# An antibody Fv against an SCP2 domain-containing protein from Advenella

## The starting interface

The starting design was an antibody Fv, with heavy (HC) and light (LC) variable domains, set against a helical stretch near the N-terminus of an SCP2 domain-containing protein from Advenella. Every structure and binding outcome described here was computed rather than measured.

Target sequence: MLSDEDIIAVWPARLADREHLVWKGRHLKTSFLFALGERRYLVAIREGQMHVRAASTIVMPQWDFALRADEHVWHAFFQPVPPPEYHDLLAMMKCRRLIIEGNIYAFMSHLLFFKALFTLLRSTEK

Starting design: VH: EVQLEESGGGLVTPGGSLRLSCAASGYTFSDYHMSWVRQTPEKRLEWVAFIRSIRGRTSYPDTVKGRFTISRDDAKNTLYLQMSSLQSEDTAMYYCTRTKYLAMDYWGRGTTLTVSS VL: QAVVTQESALTTSPGETVTLTCRSSTGAITLQEAVNWVQEKPDHLFTGLIGATVKRFAGVPVRFSGSLIGGKAALTITGAQTEDEAIYFCALTTNGRYVFGGGTKLTVL

Computed backbone of the complex, before any changes:
């Protein structure tokens, strides 16, 4: 079960350690909603780095696109060894466990960056 | 095991120059950002330089910018700090550090710089 | 530039829980600032304890934990040991810059 500390503090720090990933995202300028059921976070990506805020702390939050799933779906995805069909963002979308909505151009044009970004929250990451 | 060994400290007169070295072992040096941190005689810690693992981008506090240059040689697993225009307030124990989670997880034993007339 | 303030000294006993704090002159510390904690033992032995506010580094005993409490960063030692007698520094990362506190001398009697 991911905490606010994991999502807001640890996740950006792990990205900062991963220079190859920072480089892959260097031209991104986007924001998205990360929703684990009712828990919602605004994630901004600029110059390969990320900044995360709890959406509840923002008046009238806005984003380019949203990634939404129930908390148990994300819990399965973030296991060290995820179950089949929970192992990949696209696999979860095809099975309708993960919903993407909004202006998805940045997500689709940098898909490998976003896939790697989300793996940084798995418990096997140091 | 991760080991960081600083060398090159000594006594320098004001306005002088000195280069510190740090030999790293026990990990893949090229995968990690590195920093120099100093401890003053008053026991205060001050960050003095940061260098990224790839492409070598650097950053410095205003107190040393323009006078200190951090560099790395990934083939030799070595971190450097070139210091010039040294002042008495640069007197400190200088530590080589490995950066993880925007923090310093491993530290060397330090090398002493004394700037005195 | 921000000034980071820590207790100058604290005393505890083996088995007790003790919390060291770290405060910023610019306002409450939030999860937006990366907080780290470093331990200094005699003969200039520095060891990183906590990065990213809450993350223990490998080999750091589980009795050490990092958190935010009431707008301050906190290092909690649950069940202090005699070998925990040391100086503890916090550091804040602000816009790619590091600012250290003055350090807390922890005595374990």
């Amino acid at each position: 079960m991911l905490s606010d500390e994991d999502i807001i503090a640890v996740w950006p720090a792990r990205l900062a350690d991963r220079e190859h990933l920072v480089w892959k995202g260097r031209h991104l300028k986007t924001s998205f909603l990360f929703a684990l059921g009712e828990r919602r976070y605004l994630v901004a990506i600029r110059e390969g780095q990320m900044h995360v805020r709890a959406a509840s702390t923002i008046v009238m939050p806005q984003w380019d696109f949203a990634l939404r799933a129930d908390e148990h779906v994300w819990h399965a995805f973030f296991q060290p060894v995820p179950p089949p069909e929970y192992h990949d963002l696209l696999a979860m979308m095809k099975c309708r466990r993960l919903i993407i909505e909004g202006n998805i151009y940045a997500f689709m044009s940098h898909l490998l960056f976003f896939k790697a970004l989300f793996t940084l929250l798995r418990s096997t990451e140091k | 095991e991760v080991q960081l060994e600083e060398s090159g400290g000594g006594l320098v007169t004001p306005g002088g120059s000195l280069r510190l070295s740090c030999a790293a072992s026990g990990y893949t040096f090229s995968d990690y950002h590195m920093s120099w941190v100093r401890q003053t005689p008053e026991k205060r810690l001050e960050w003095v330089a940061f260098i990224r693992s790839i492409r070598g981008r650097t950053s410095y506090p205003d107190t040393v910018k323009g006078r200190f240059t951090i560099s790395r040689d990934d083939a030799k697993n070595t971190l450097y700090l070139q210091m010039s225009s040294l002042q008495s307030e640069d007197t400190a124990m200088y530590y080589c550090t490995r950066t993880k989670y925007l923090a310093m997880d491993y530290w060397g034993r330090g090398t002493t710089l004394t700037v005195s007339s | 530039q921000a000034v980071v303030t820590q207790e100058s000294a604290l005393t505890t006993s083996p088995g007790e829980t003790v919390t060291l704090t770290c405060r910023s002159s610019t306002g409450a510390i939030t999860l937006q600032e990366a907080v780290n904690w470093v331990q200094e033992k005699p003969d200039h032995l520095f060891t990183g304890l906590i990065g990213a506010t809450v993350k223990r580094f490998a080999g750091v005993p589980v009795r050490f934990s990092g958190s935010l409490i009431g707008g301050k960063a906190a290092l909690t030692i649950t069940g202090a040991q005699t070998e925990d007698e040391a100086i503890y520094f916090c550091a804040l990362t602000t816009n790619g810059r590091y600012v250290f506190g003055g350090g807390t001398k922890l005595t374990v009697l």

Numbering runs sequentially along each chain, and residues without an HC or LC label belong to the target. HC H33, R52 and I54 surrounded the target's E19, with HC R52 forming a salt bridge, while HC R55 rested against W23. In CDR-H3, HC Y101 and L102 covered A13, R14, A16 and D17. The LC lay over the stretch from D4 to V10 and reached H51 and V52 through LC Q32.

## The HC loops along the target helix

The first candidate combined HC I54F with LC E33Q and was predicted to improve binding. The isoleucine in CDR-H2 had touched only E19, whereas the larger phenylalanine also lay against H20 and W23. HC R57 gained a salt bridge to E19, and LC Q32 lost its hydrogen bond to H51. LC position 33 made no steady contact in either form. The broader aromatic packing was a plausible cause, although the mutations were not tested separately. Both entered the working design.

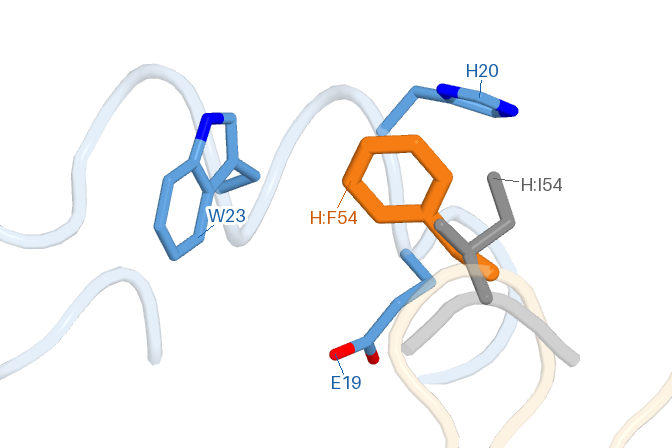
HC I54F beside target E19, H20 and W23, with the old side chain in gray, the new one in orange and target residues in blue. These views use one predicted model apiece and draw its polar contacts as dashes; the text goes by what most predictions agree on, which may be fewer bonds.

Pairing HC F54Y with HC Y101E produced a large predicted loss. The tyrosine at HC 54 only grazed E19 and no longer reached H20 or W23. The glutamate at HC 101 formed a salt bridge with R14 but also brought negative charge close to D17. Lost packing, repulsion or both could have been responsible, and the pair was discarded.

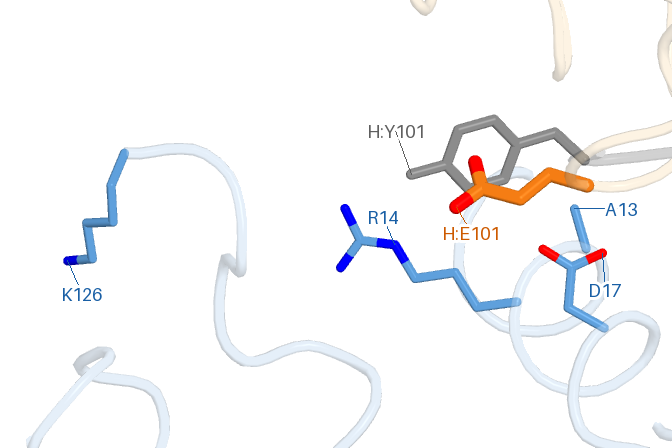
HC Y101E with target A13, R14, D17 and K126.

HC H33K, in CDR-H1, gave a predicted gain. Like the histidine, the lysine hydrogen-bonded to the backbone of A16 and lay against E19, but it added a salt bridge to that glutamate. HC S53 and the backbone of HC F54 also formed hydrogen bonds to E19, while the HC R57 bridge disappeared. A long, positively charged side chain seemed to suit this acidic site, and it was carried forward.

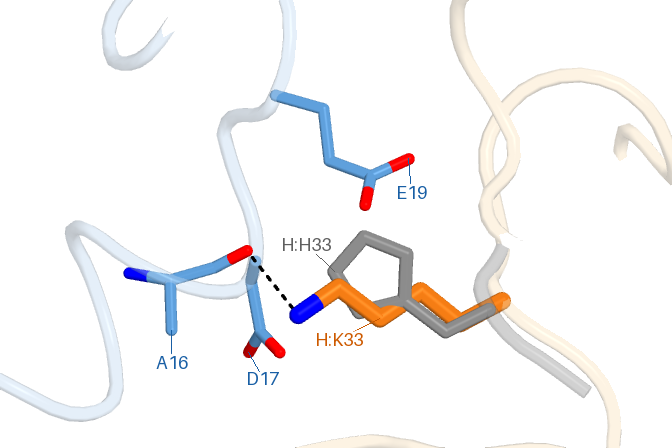
HC H33K with target A16, D17 and E19.

## CDR-H3 and the surrounding loops

Together, HC Y101F and LC V54I were predicted to impair binding. In the working design, HC Y101 now also hydrogen-bonded to R14 and to the backbone of K126, against which it packed. Phenylalanine, lacking the hydroxyl, lost these interactions, though it kept the packing on A13 and R14 and the backbone hydrogen bond to D17. The LC isoleucine added contact with V10 to that with E5. The missing hydroxyl may explain the result, but its effect was not isolated. Neither mutation was kept.

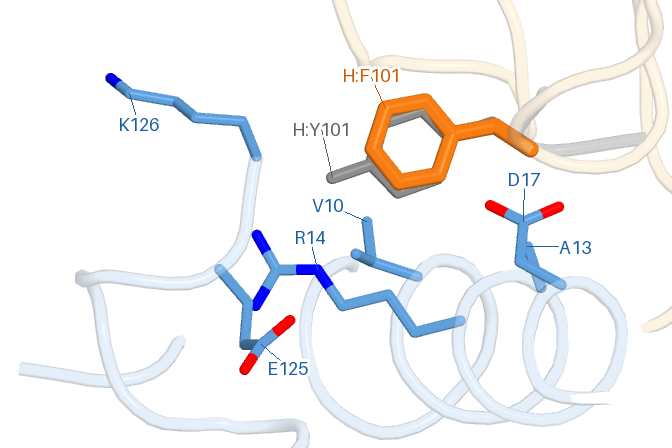
HC Y101F with target A13, R14, D17 and K126.

A large predicted loss followed LC L31R, in CDR-L1. Leucine had packed against E5 and I8, and arginine kept the I8 contact while forming a salt bridge with E5 in place of packing. The charge pair apparently could not replace a close nonpolar fit, perhaps because exposed salt bridges compete with water.

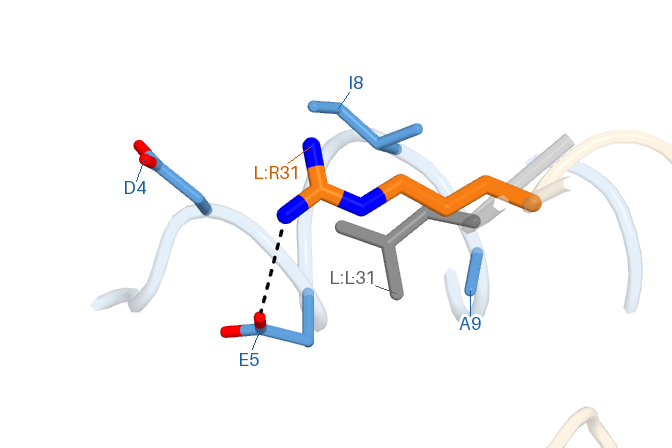
LC L31R with target D4, E5, I8 and A9.

The candidate carrying HC R52N and HC Y101Q was predicted to impair binding severely. Asparagine still touched E19 but could not form the arginine's salt bridge. Glutamine stayed against A13 and R14, yet lost the hydrogen bond to R14 and all contact with K126. With both sites altered, the loss could not be assigned to either alone.

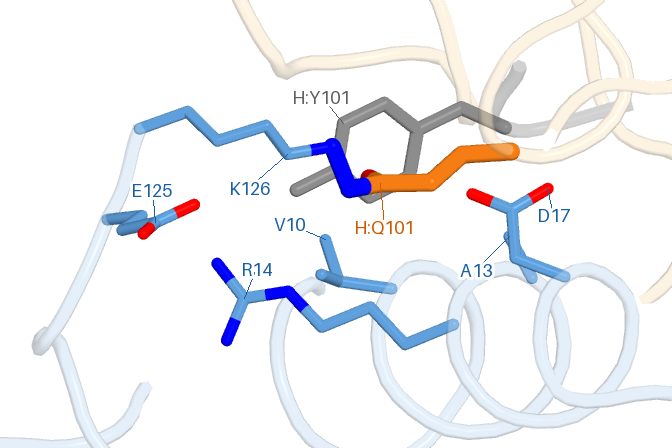
HC Y101Q with target A13, R14, D17 and K126.

HC D31L brought a predicted loss. Both aspartate and leucine at this CDR-H1 position merely brushed D17, so local contacts offered no explanation. HC Y101 did lose its hold on K126, suggesting an indirect effect. The aspartate was retained.

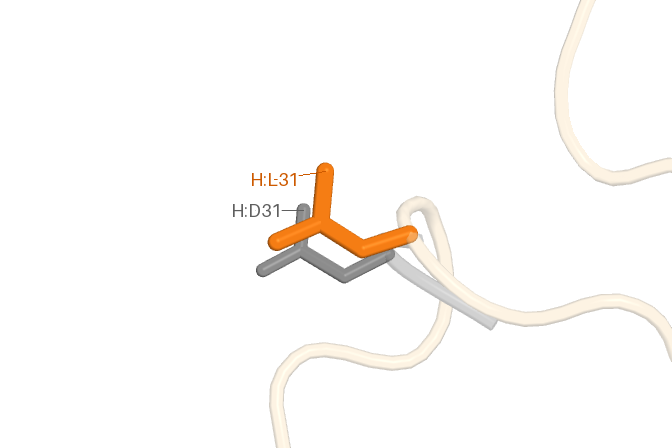
HC D31L, with no target residue close enough to be drawn.

## The LC contacts and CDR-H2

LC L31I was predicted to impair binding. Isoleucine kept the contact with I8 but exchanged E5 for A9. Since the two side chains have the same size and similar hydrophobicity, the position of the branch probably mattered.

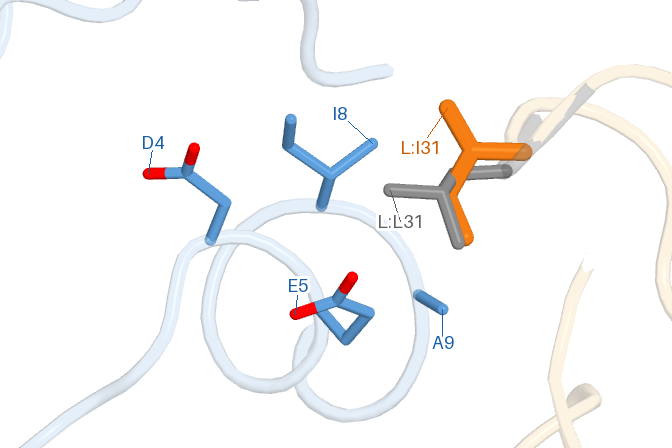
LC L31I with target D4, E5, I8 and A9.

For HC F54E, the outcome was a predicted loss. The packing against E19, H20 and W23 vanished, as did the backbone hydrogen bond to E19, leaving the glutamate without a steady partner. An acid beside E19 was probably a poor substitute for a nonpolar ring.

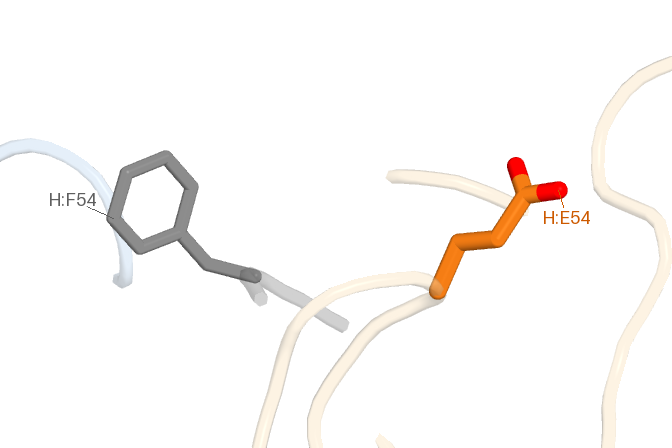
HC F54E, with the old binder laid onto the new pose and no target residue close enough to be drawn.

In CDR-L2, LC V54H led to a large predicted loss. Histidine preserved the valine's contact with E5 and added a hydrogen bond to D6, so the contacts did not account for the result. The bulkier, more polar ring may have fitted poorly.

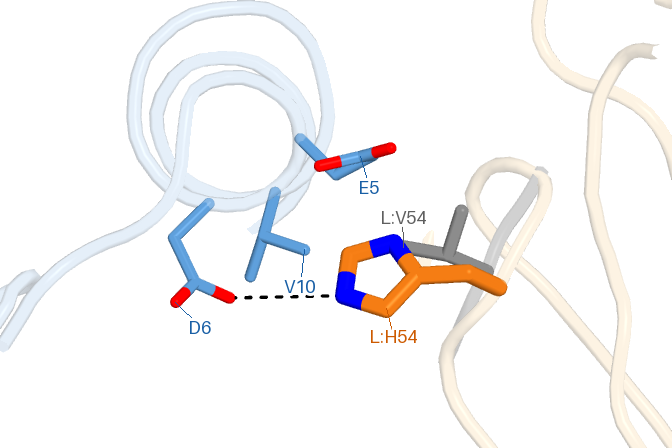
LC V54H with target E5, D6 and V10.

LC L31T was predicted to impair binding as well. The shorter threonine reached I8 but not E5, and LC Q32 shifted its hydrogen bond from the backbone of V52 to H51. Arginine, isoleucine and threonine had all given up the packing against E5, which suggested that leucine was favored for spanning E5 and I8. The working design remained unchanged.

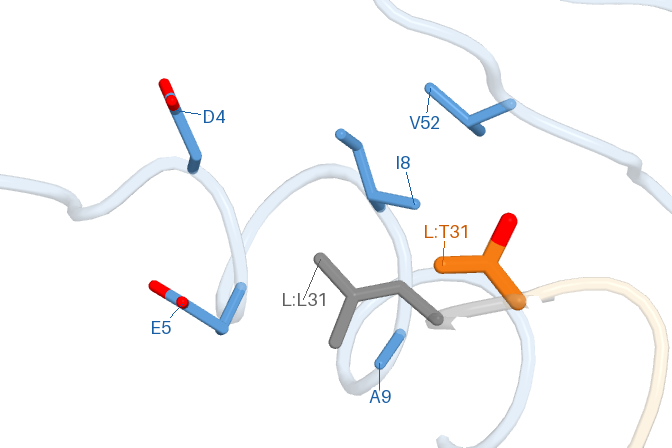
LC L31T with target D4, E5, I8, A9 and V52.

## CDR-H3 and the E19 site

HC L102F was predicted to improve binding. Leucine had covered A13 and A16, and phenylalanine extended that contact to P12. The small alanines probably left room for a broad ring to settle on this nonpolar patch. The mutation joined the working design.

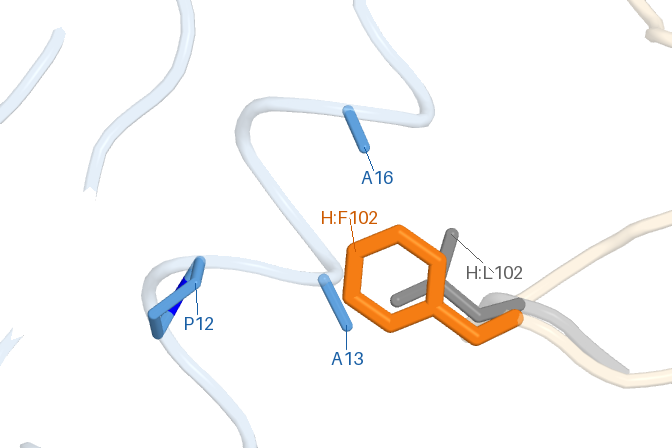
HC L102F with target P12, A13 and A16.

HC T99I left predicted binding essentially unchanged. Neither side chain at this CDR-H3 position made steady contact with the target, and the threonine stayed.

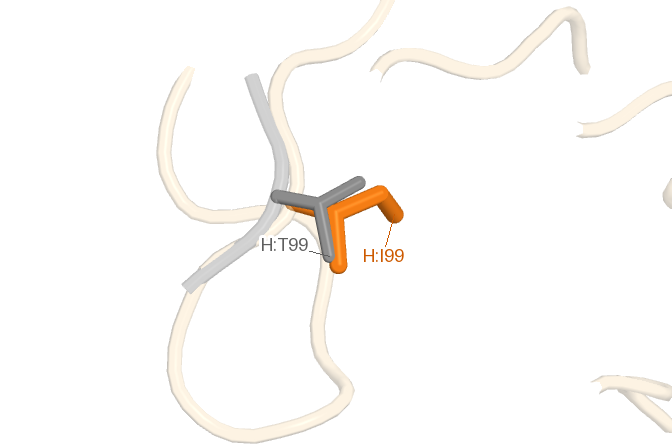
HC T99I, with no target residue close enough to be drawn.

HC K33I with HC R52Y caused a large predicted loss. Both new residues touched E19, but the salt bridges were gone, along with the hydrogen bond to the A16 backbone. HC F102 also slipped off P12 and A13. New contacts from LC L31 to A9 and LC A52 to V10 did not compensate. E19 had probably been left without enough positive charge around it, and the pair was dropped.

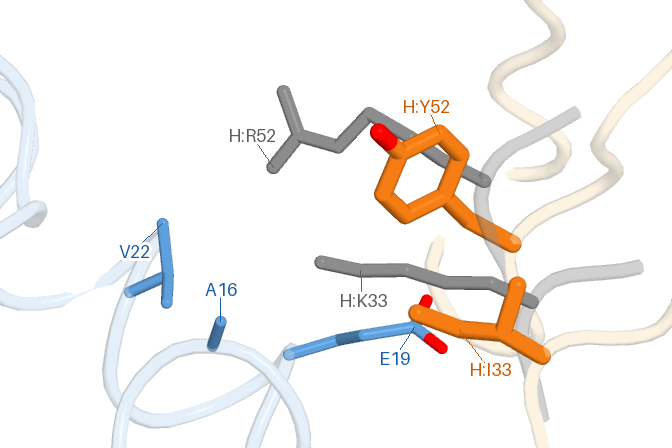
HC K33I and HC R52Y with target A16, E19 and V22.

On its own, HC K33N was predicted to impair binding greatly. Asparagine kept the hydrogen bond to the A16 backbone but replaced the salt bridge to E19 with a neutral hydrogen bond. HC S53 lost its backbone bond to E19, while LC L31 picked up A9. Given that lysine had also outperformed histidine, its charge and reach appeared to matter more than hydrogen bonding alone.

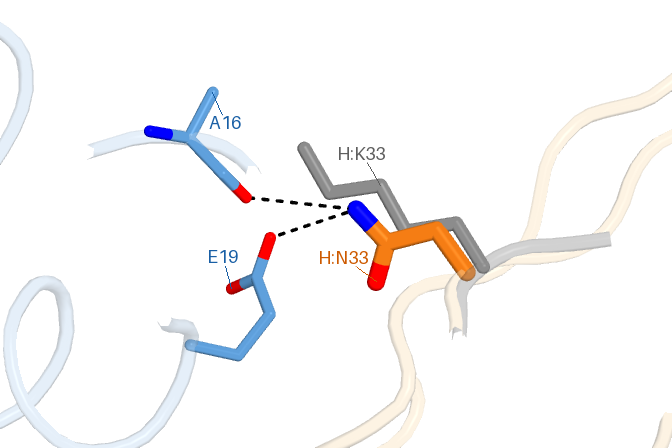
HC K33N with target A16 and E19.

## The resulting interface

The best design carried HC H33K, HC I54F, HC L102F and LC E33Q. It represented a large predicted gain over the start, and its interface was modelled with confidence.

Final design: VH: EVQLEESGGGLVTPGGSLRLSCAASGYTFSDYKMSWVRQTPEKRLEWVAFIRSFRGRTSYPDTVKGRFTISRDDAKNTLYLQMSSLQSEDTAMYYCTRTKYFAMDYWGRGTTLTVSS VL: QAVVTQESALTTSPGETVTLTCRSSTGAITLQQAVNWVQEKPDHLFTGLIGATVKRFAGVPVRFSGSLIGGKAALTITGAQTEDEAIYFCALTTNGRYVFGGGTKLTVL

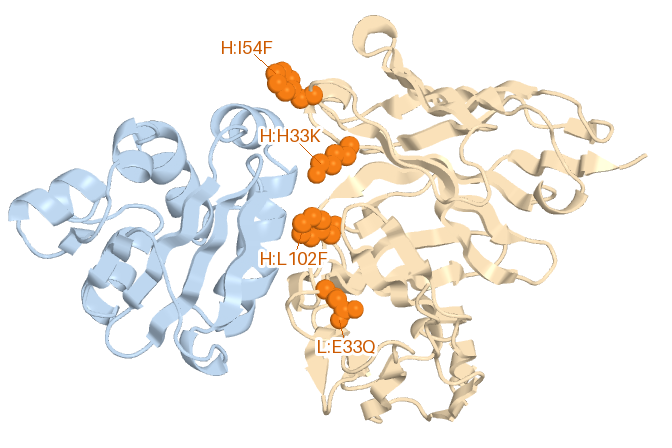
The whole final complex, with the target in pale blue, the binder in pale orange and side chains that differ from the start as orange spheres.

The predictions favored positive charge around E19, from lysine at HC 33 and, on evidence from paired mutations only, arginine at HC 52. They favored phenylalanine at HC 54 against H20 and W23, and at HC 102 over P12, A13 and A16. Tyrosine at HC 101 linked R14, D17 and K126, although it too was only replaced alongside other mutations. On the LC, the preferred residues were nonpolar, with leucine at position 31 spanning E5 and I8 and valine at position 54 beside E5.

The predictions argued against removing positive charge near E19, placing an acid at HC 54 or replacing HC D31 with leucine. They also disfavored trading the LC's nonpolar side chains for charged or polar ones, even when a new salt bridge or hydrogen bond resulted.